Sequence edits to a minibinder against a WYL domain-containing protein

The target is a WYL domain-containing protein from Hyphomicrobiales. Its binding site spans strands and their adjoining loops, mixing aromatic and aliphatic side chains with arginines and small polar residues.

Target sequence: MQSATYTLFRNAILGEQQVVCHYDGRLRELCPHIIGTNRRGEEVVLAWQFAGESSGPLPQWRCLKLANVSNARTREGRWHEGGSHRSTQTCVSEIDLDINVHVRKRR

The starting design is a helical minibinder of 77 residues: MSRAEREAALQRLLRAYERLQIPGGNADQIVEVARENGVSAETQERLLRMLEEAERTGADADNVAEAVWREIREALR

A model of the two together, with the target as the first chain:
């Protein structure tokens, strides 16, 4: 059974919506891209953070355990396509939904 | 290294990180980018130890990434 937070993020991917939430108290403004479970079976999302709090650069990719997310809500807004990368993502091991495979077509 | 040079190096590192990987709990590539941008071997070793401990304990990938970035920013000041 998927959590309410998982359902919220999954629906945001399908609708290309932004998600605003807190992650262990840190504000995150995100475009979620890939959702599923990691190799420990925990619900995770790979999301592009374009605003909010960060020790590192913004925008950037974030690998978030959904159990640590609070106060999540979806929001309409500009879709941020995410940055390029050299390596395959390692956040989501069992992919349920990938925006570039199941929603948008990408090269 | 002057303050301006350190800030420029930090900005270069931050942009390179964004281009090189999806940050998904794989901060090894952050260490590689840090090395390319002149972070000391001592700091690189500390970052590797942080990553090894995080893997052993199953620490939260996002929290580890935040800590690694704080160490790199401190090292480049």

All structures and binding changes here are computed, and none is confirmed by measurement. Each mutant is built on and compared with the best design so far, and its edits are carried forward only where stated.

Mutant 1. Per the model, tryptophan in place of Gly24 probably lowers affinity. The glycine, in binder helix 2, makes a backbone hydrogen bond to target Thr90. Tryptophan loses this and lies against target Leu46, while the binder shifts and its Tyr17 meets target Pro57 and Gln60. The new packing apparently does not make up for the disturbed fit.

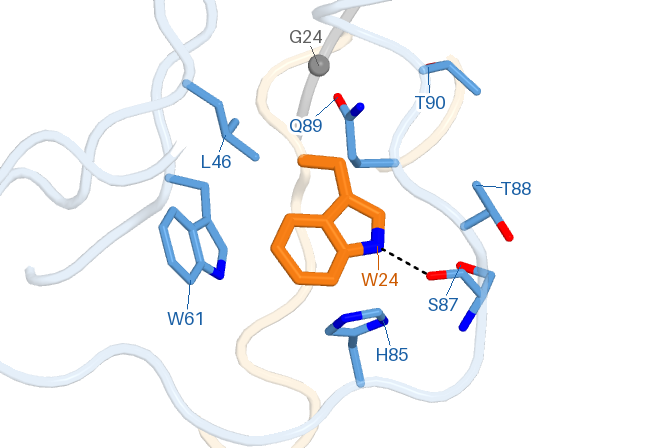
Tryptophan (orange) in place of Gly24 (gray), with target residues including Leu46, Trp61 and Thr90 in blue. Dashes in these pictures mark polar contacts in a single prediction; the text follows the consensus of the predictions, so the two can differ.

Mutant 2. Isoleucine in place of Arg19 is predicted to weaken binding greatly. The helix 1 arginine only grazes target Ser84, His85 and Arg86, yet the mutant cannot be placed reliably on the target. Such light contacts do not explain the loss.

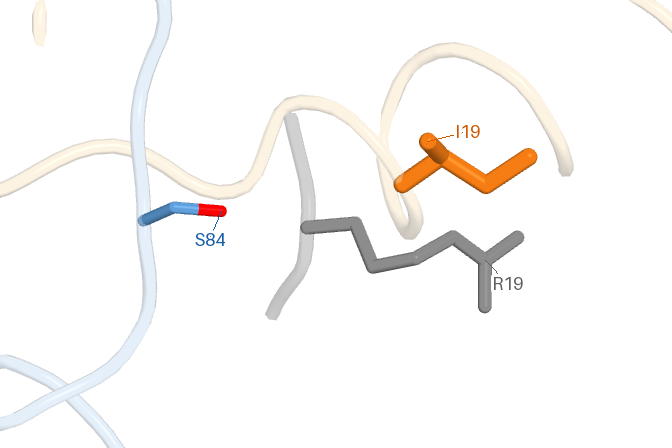
Isoleucine in place of Arg19, with target Ser84.

Mutant 3. With lysine in place of Leu20 and phenylalanine in place of Ile22, the binder is expected to prove far inferior. Leu20, in helix 1, brushes target Arg86 and Ser87, while Ile22, in the following loop, nestles against target Leu46, Trp61, His85 and Gln89. No convincing complex emerges for the mutant. Repulsion by the arginine or crowding by the new ring could be responsible.

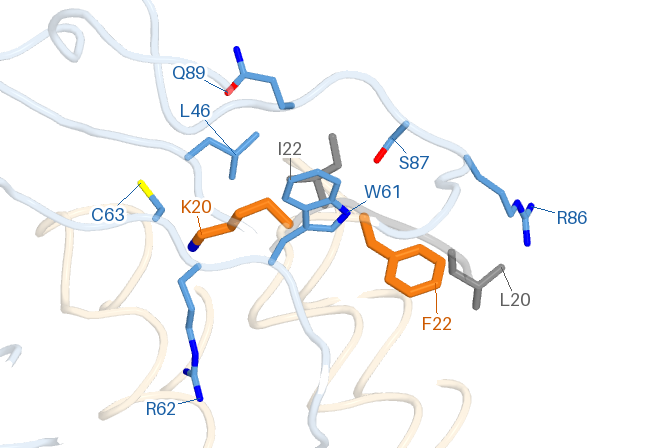
Lysine in place of Leu20 and phenylalanine in place of Ile22, overlaid on the earlier pose with target Leu46, Trp61 and Arg86.

Mutant 4. The binder receives phenylalanine in place of Leu14 and arginine in place of Ile22. The predicted outcome for binding is a steep decline. Leu14, in helix 1, rests on target Pro57, and Ile22 on the patch around target Leu46 and Trp61. The mutant's placement is uncertain. A charge may suit that greasy patch poorly, but the larger residue at position 14 could also contribute.

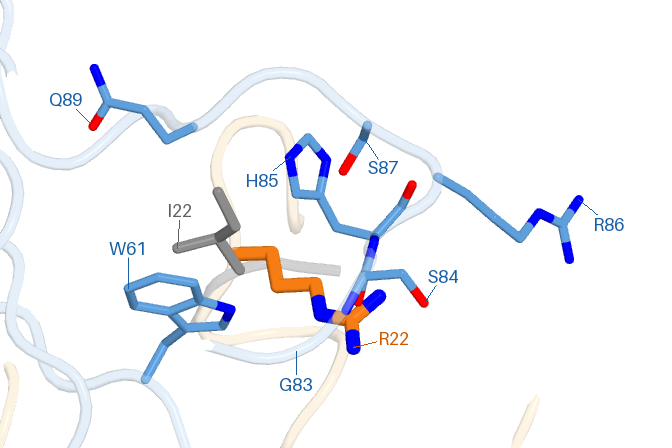
Arginine in place of Ile22, overlaid on the earlier pose with target Trp61, His85 and Gln89.

Mutant 5. For the mutant with glycine in place of Gln21 and arginine in place of Asn63, predicted affinity rises. In helix 4, the asparagine's hydrogen bonds to target Asp24 and Arg26 give way to a salt bridge with that aspartate. Loop position 21 trades a faint contact with target Ser87 for faint ones with Cys63, Thr90 and Cys91. As the binder shifts, its Pro23 reaches target Arg62, and its Glu66 takes over from Asp62 in pairing with target Arg26, releasing target Arg28. The new charge pair or a more flexible loop may help. Both edits are carried forward.

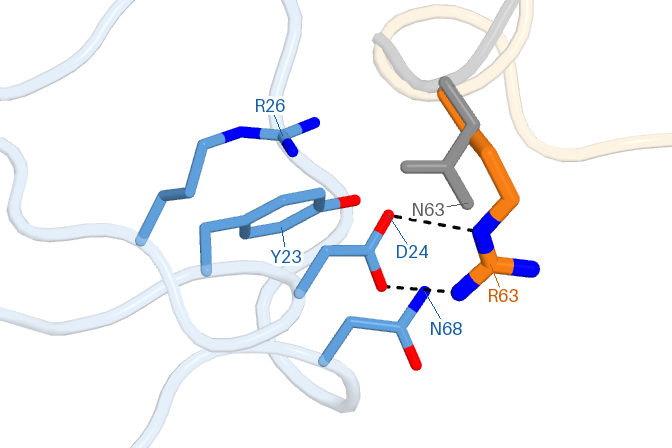
Arginine in place of Asn63, with target Tyr23, Asp24, Arg26 and Asn68.

Mutant 6. Per the model, aspartate in place of Glu55 probably lowers affinity sharply. Neither residue, in helix 3, holds a lasting contact with the target. The binder nevertheless moves: its Pro23 leaves target Arg62, its Asp60 loses a hydrogen bond to target Asn68, and its Glu66 loses the bridge to target Arg26. The shorter acid seems to act indirectly.

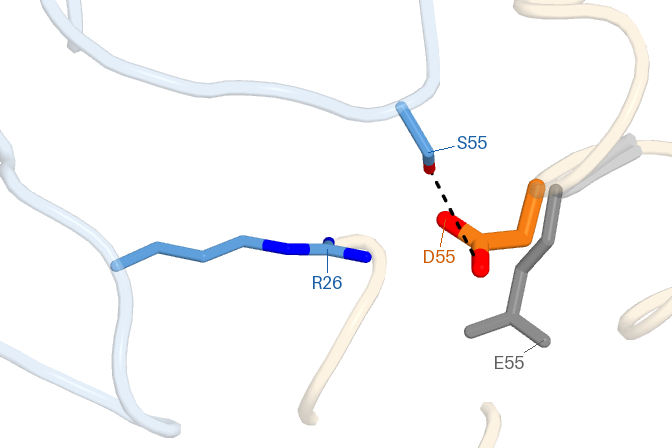
Aspartate in place of Glu55, with target Arg26 and Ser55 and the earlier binder overlaid on the new pose.

Mutant 7. Glutamate in place of Arg63, together with phenylalanine in place of Arg73, is predicted to weaken binding greatly. Both lie in helix 4. In a shifted pose, Glu63 pairs with target Arg26 but presses its negative charge against target Asp24. Phe73 loses the arginine's hydrogen bond to the backbone of target Ser55 and merely skims that loop. Either change could be costly.

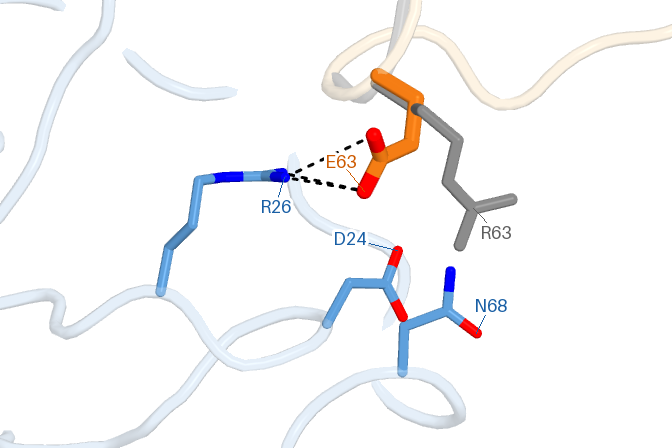
Glutamate in place of Arg63, with target Asp24, Arg26 and Asn68.

Mutant 8. With leucine in place of Ala9, the binder is expected to prove far superior. This helix 1 position has no persistent target contact before or after, although binder Gln29 gains packing against target Pro57. Leucine may steady the binder's own helices, but the contacts do not establish a cause. The edit is carried forward.

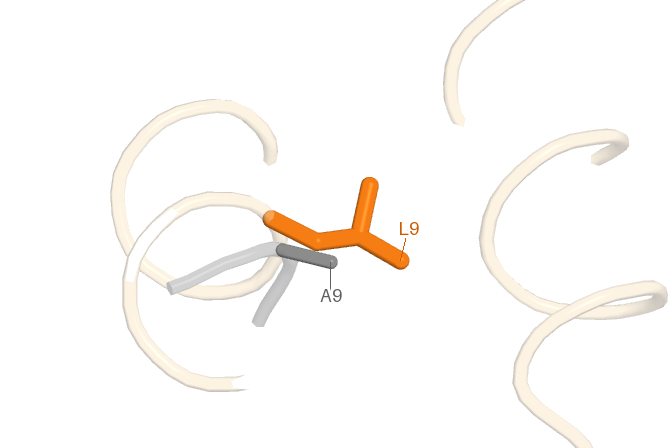
Leucine in place of Ala9, with no target residue near enough to draw.

Mutant 9. The binder receives tyrosine in place of Asp60. The computed outcome for binding is a large decline. This loop aspartate lies against target Tyr23 and hydrogen bonds to it and to target Asn68. The mutant has no dependable binding pose, suggesting that a bulky ring cannot stand in for a compact acceptor here.

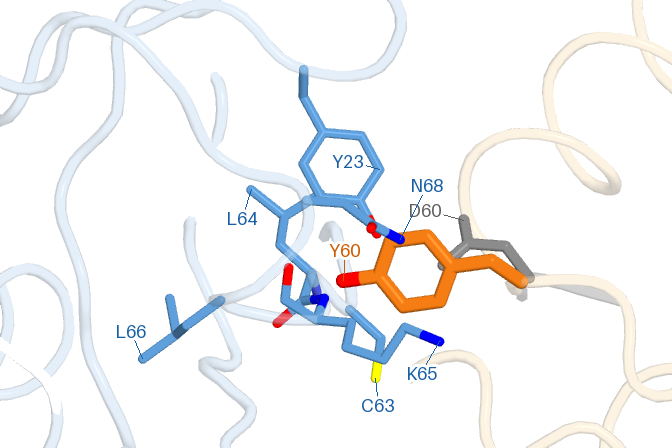
Tyrosine in place of Asp60, overlaid on the earlier pose with target Tyr23, Lys65 and Asn68.

Mutant 10. For the mutant with threonine in place of Asn26 and tyrosine in place of Gly58, predicted affinity falls steeply. Asn26, in helix 2, hydrogen bonds with target Gln60 and the backbone of Trp61, while Gly58, in a loop, just reaches target Arg40. The mutant cannot be positioned with confidence. The loop may need glycine's backbone freedom, but this mutant does not separate the edits.

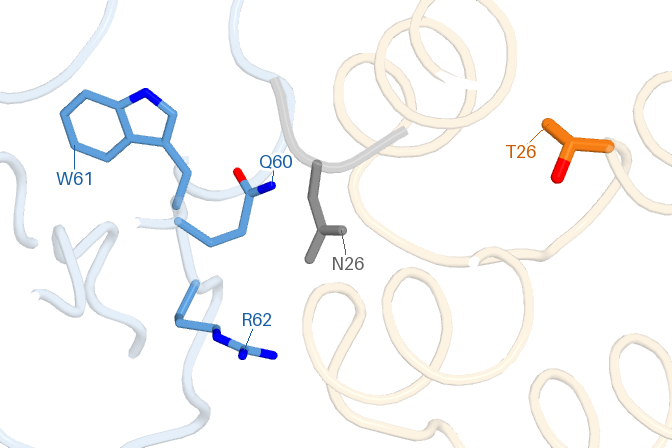
Threonine in place of Asn26, overlaid on the earlier pose with target Gln60, Trp61 and Arg62.

Mutant 11. Per the model, proline in place of Asp28 probably lowers affinity greatly. The aspartate's packing against target Arg86 disappears. Binder Asn26 and Gln29 also lose hydrogen bonds to target Gln60, and Gln29 leaves target Pro57. Proline lacks a backbone amide hydrogen and may distort this part of helix 2.

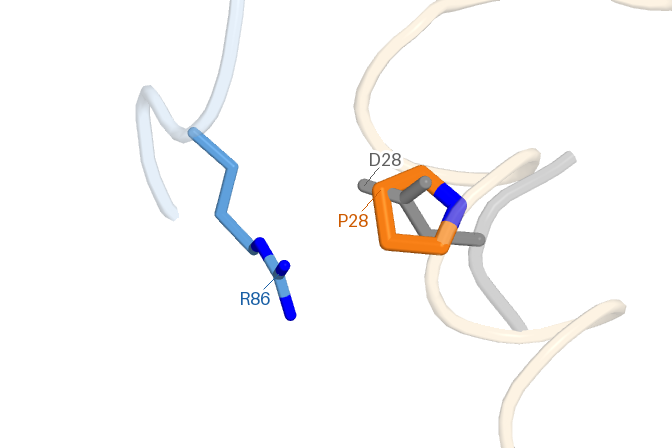
Proline in place of Asp28, with target Arg86.

Mutant 12. Serine in place of Glu18, together with threonine in place of Asn26, is predicted to strengthen binding. Ser18, in helix 1, touches target Thr90 more lightly than glutamate does. Thr26 drops the backbone hydrogen bond to target Gln60 but still packs there and bonds to the backbone of target Trp61. Binder Trp69 gains packing and a hydrogen bond at target Gln60, while binder Gln29 loses its bond there and Asp28 eases off target Arg86. The tryptophan's new contacts may outweigh these losses, though neither edit can be credited alone. Both are carried forward, and the result makes Tyr58 the likelier problem in mutant 10.

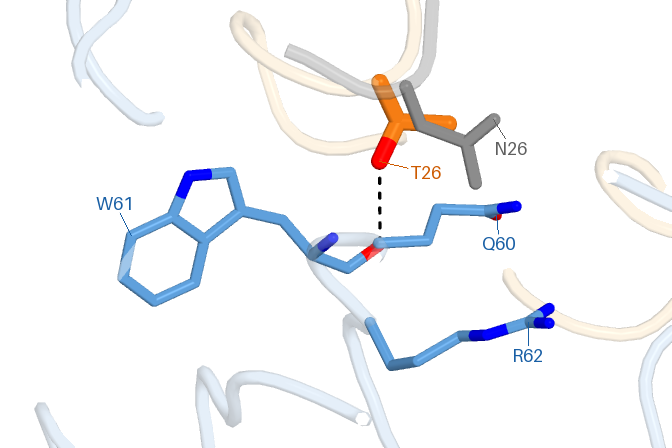
Threonine in place of Asn26, with target Gln60, Trp61 and Arg62.

Mutant 13. With lysine in place of Pro23 and histidine in place of Glu66, the binder is expected to prove much poorer. The loop proline sits against target Leu46, Trp61, Arg62 and Cys63. The helix 4 glutamate bridges target Arg26 and Arg62 and hydrogen bonds to target Ser55. No reliable complex remains, plausibly because snug packing and charge pairing are given up together.

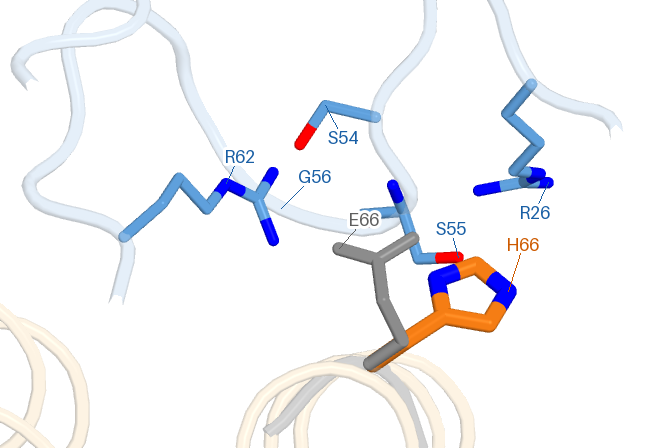
Histidine in place of Glu66, overlaid on the earlier pose with target Arg26, Ser55 and Arg62.

Mutant 14. The binder receives leucine in place of Asp62. The predicted outcome for binding is a severe decline. The helix 4 aspartate forms salt bridges with target Arg28 and Arg62 while touching target Tyr23 and Leu64. With leucine, similar in shape but nonpolar, the pose becomes uncertain, so the charge probably matters most.

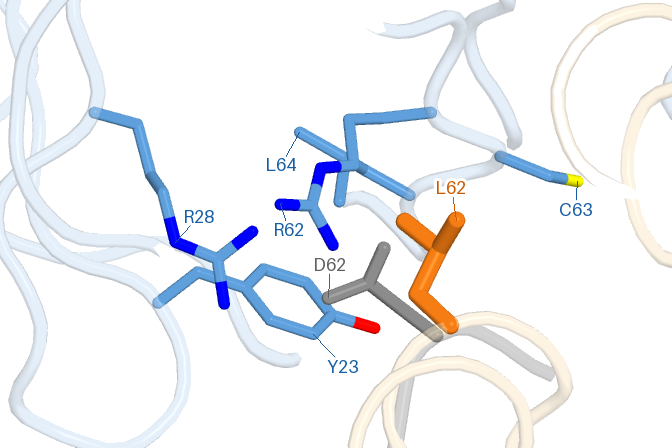
Leucine in place of Asp62, overlaid on the earlier pose with target Tyr23, Arg28 and Arg62.

Mutant 15. For the mutant with leucine in place of Gly24 and isoleucine in place of Asp60, modelled affinity falls sharply. Gly24 now skims target Ser87, Thr88 and Thr90, and Asp60 bonds to target Tyr23 and Asn68. The mutant yields no trustworthy pose. Added bulk at 24 and lost hydrogen bonds at 60 could both count, in line with mutants 1 and 9.

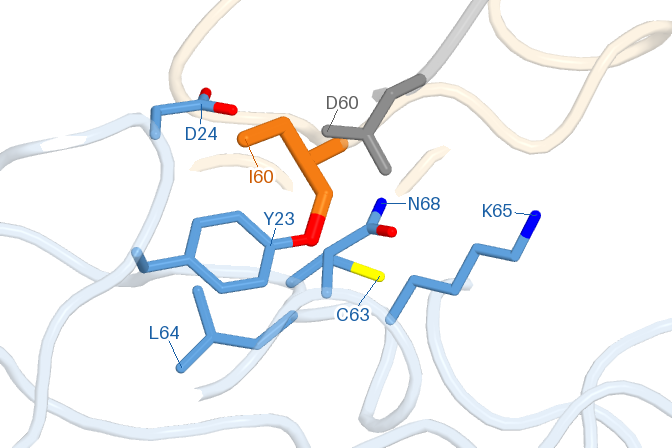
Isoleucine in place of Asp60, with target Tyr23, Lys65 and Asn68.

Mutant 16. Per the model, leucine in place of Asp28 probably lowers affinity a great deal. A slight contact with target Arg86 vanishes, the binder shifts, and its Thr26 no longer rests on target Gln60. Since both proline and helix-friendly leucine fare badly, the aspartate itself may help position helix 2.

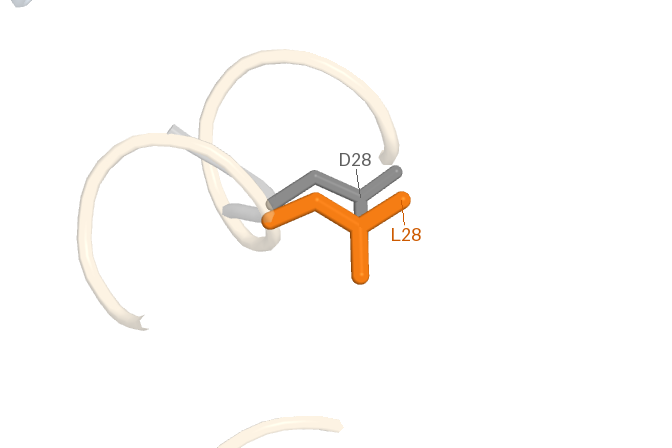
Leucine in place of Asp28, with the earlier binder overlaid on the new pose and no target residue near enough to draw.

Mutant 17. Glutamine in place of Asp28, together with lysine in place of Asp62, is predicted to weaken binding greatly. Asp28 only brushes target Arg86, whereas Asp62 pairs with target Arg28 and Arg62. The mutant's position is unresolved. Lysine would probably repel those arginines, though losing Asp28 may add to the cost.

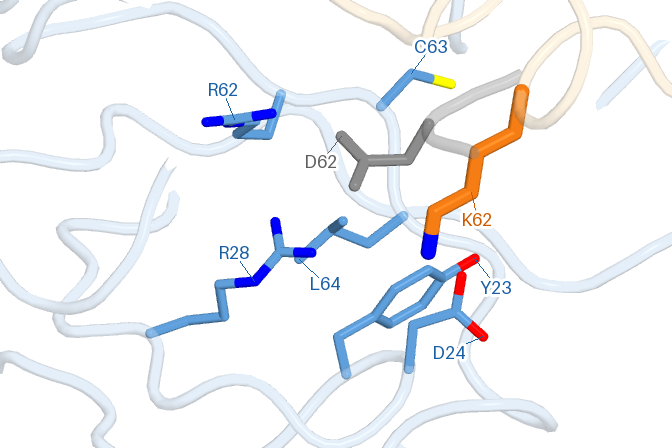
Lysine in place of Asp62, overlaid on the earlier pose with target Asp24, Arg28 and Arg62.

Mutant 18. With valine in place of Ile22 and lysine in place of Gln29, the binder is expected to prove about equivalent. Ile22 by now engages target Thr90 through a backbone hydrogen bond, and valine retains only a light touch. Lys29, in helix 2, lies against target Pro57 as glutamine does, perhaps because both offer a hydrocarbon stem. Neither edit is kept.

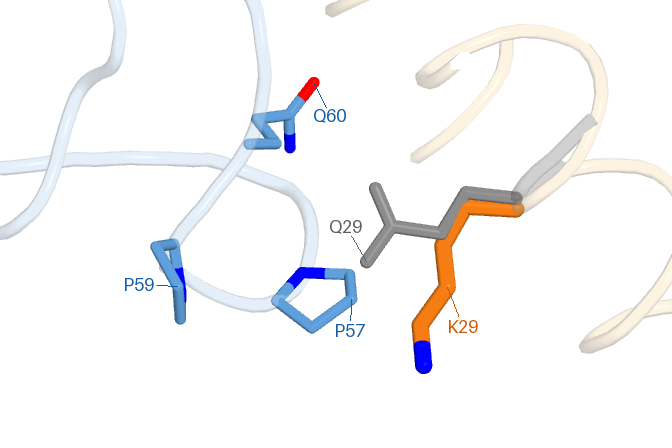
Lysine in place of Gln29, with target Pro57, Pro59 and Gln60.

The best design overall is mutant 12, which carries Leu9, Ser18, Gly21, Thr26 and Arg63. Its interface is modelled with confidence, and it is predicted to bind far better than the start.

Final sequence: MSRAEREALLQRLLRAYSRLGIPGGTADQIVEVARENGVSAETQERLLRMLEEAERTGADADRVAEAVWREIREALR

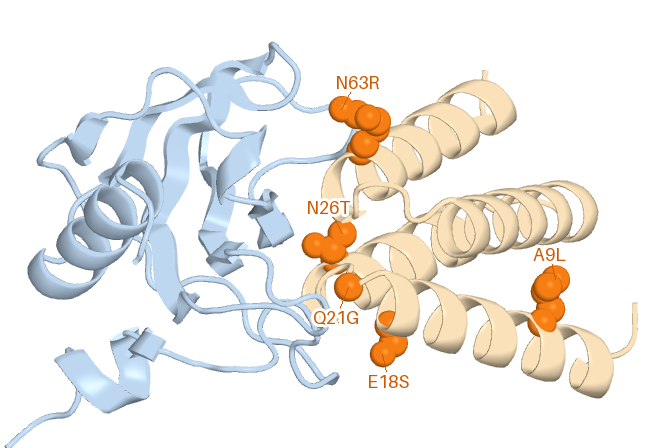
The whole final complex, with the target pale blue, the binder pale orange and side chains that differ from the start as orange spheres.

The predictions favor a binder that matches this target's charges along helix 4: Asp62 facing target Arg28 and Arg62, Glu66 facing target Arg26 and Arg62, and Arg63 facing target Asp24. Nearby they favor a small acceptor, Asp60, for target Tyr23 and Asn68. The evidence is most direct for the two aspartates, each of which is edited alone.

Packing comes from binder Pro23 against target Leu46 and Trp61, and from the large ring of Trp69 across target Ser55 to Pro57 and Gln60. A small polar residue at binder position 26 reaches the backbone of target Trp61. The predictions also favor Leu9, Asp28, Arg19 and Glu55 in the binder, despite their having little or no target contact. They argue against bulk at binder position 24, large nonpolar or aromatic residues at 60 and loss of the acid at 62. Less certainly, since the edits come in pairs, they disfavor aromatic or charged residues at 22, an acid at 63, and replacing Pro23, Gly58 or Glu66.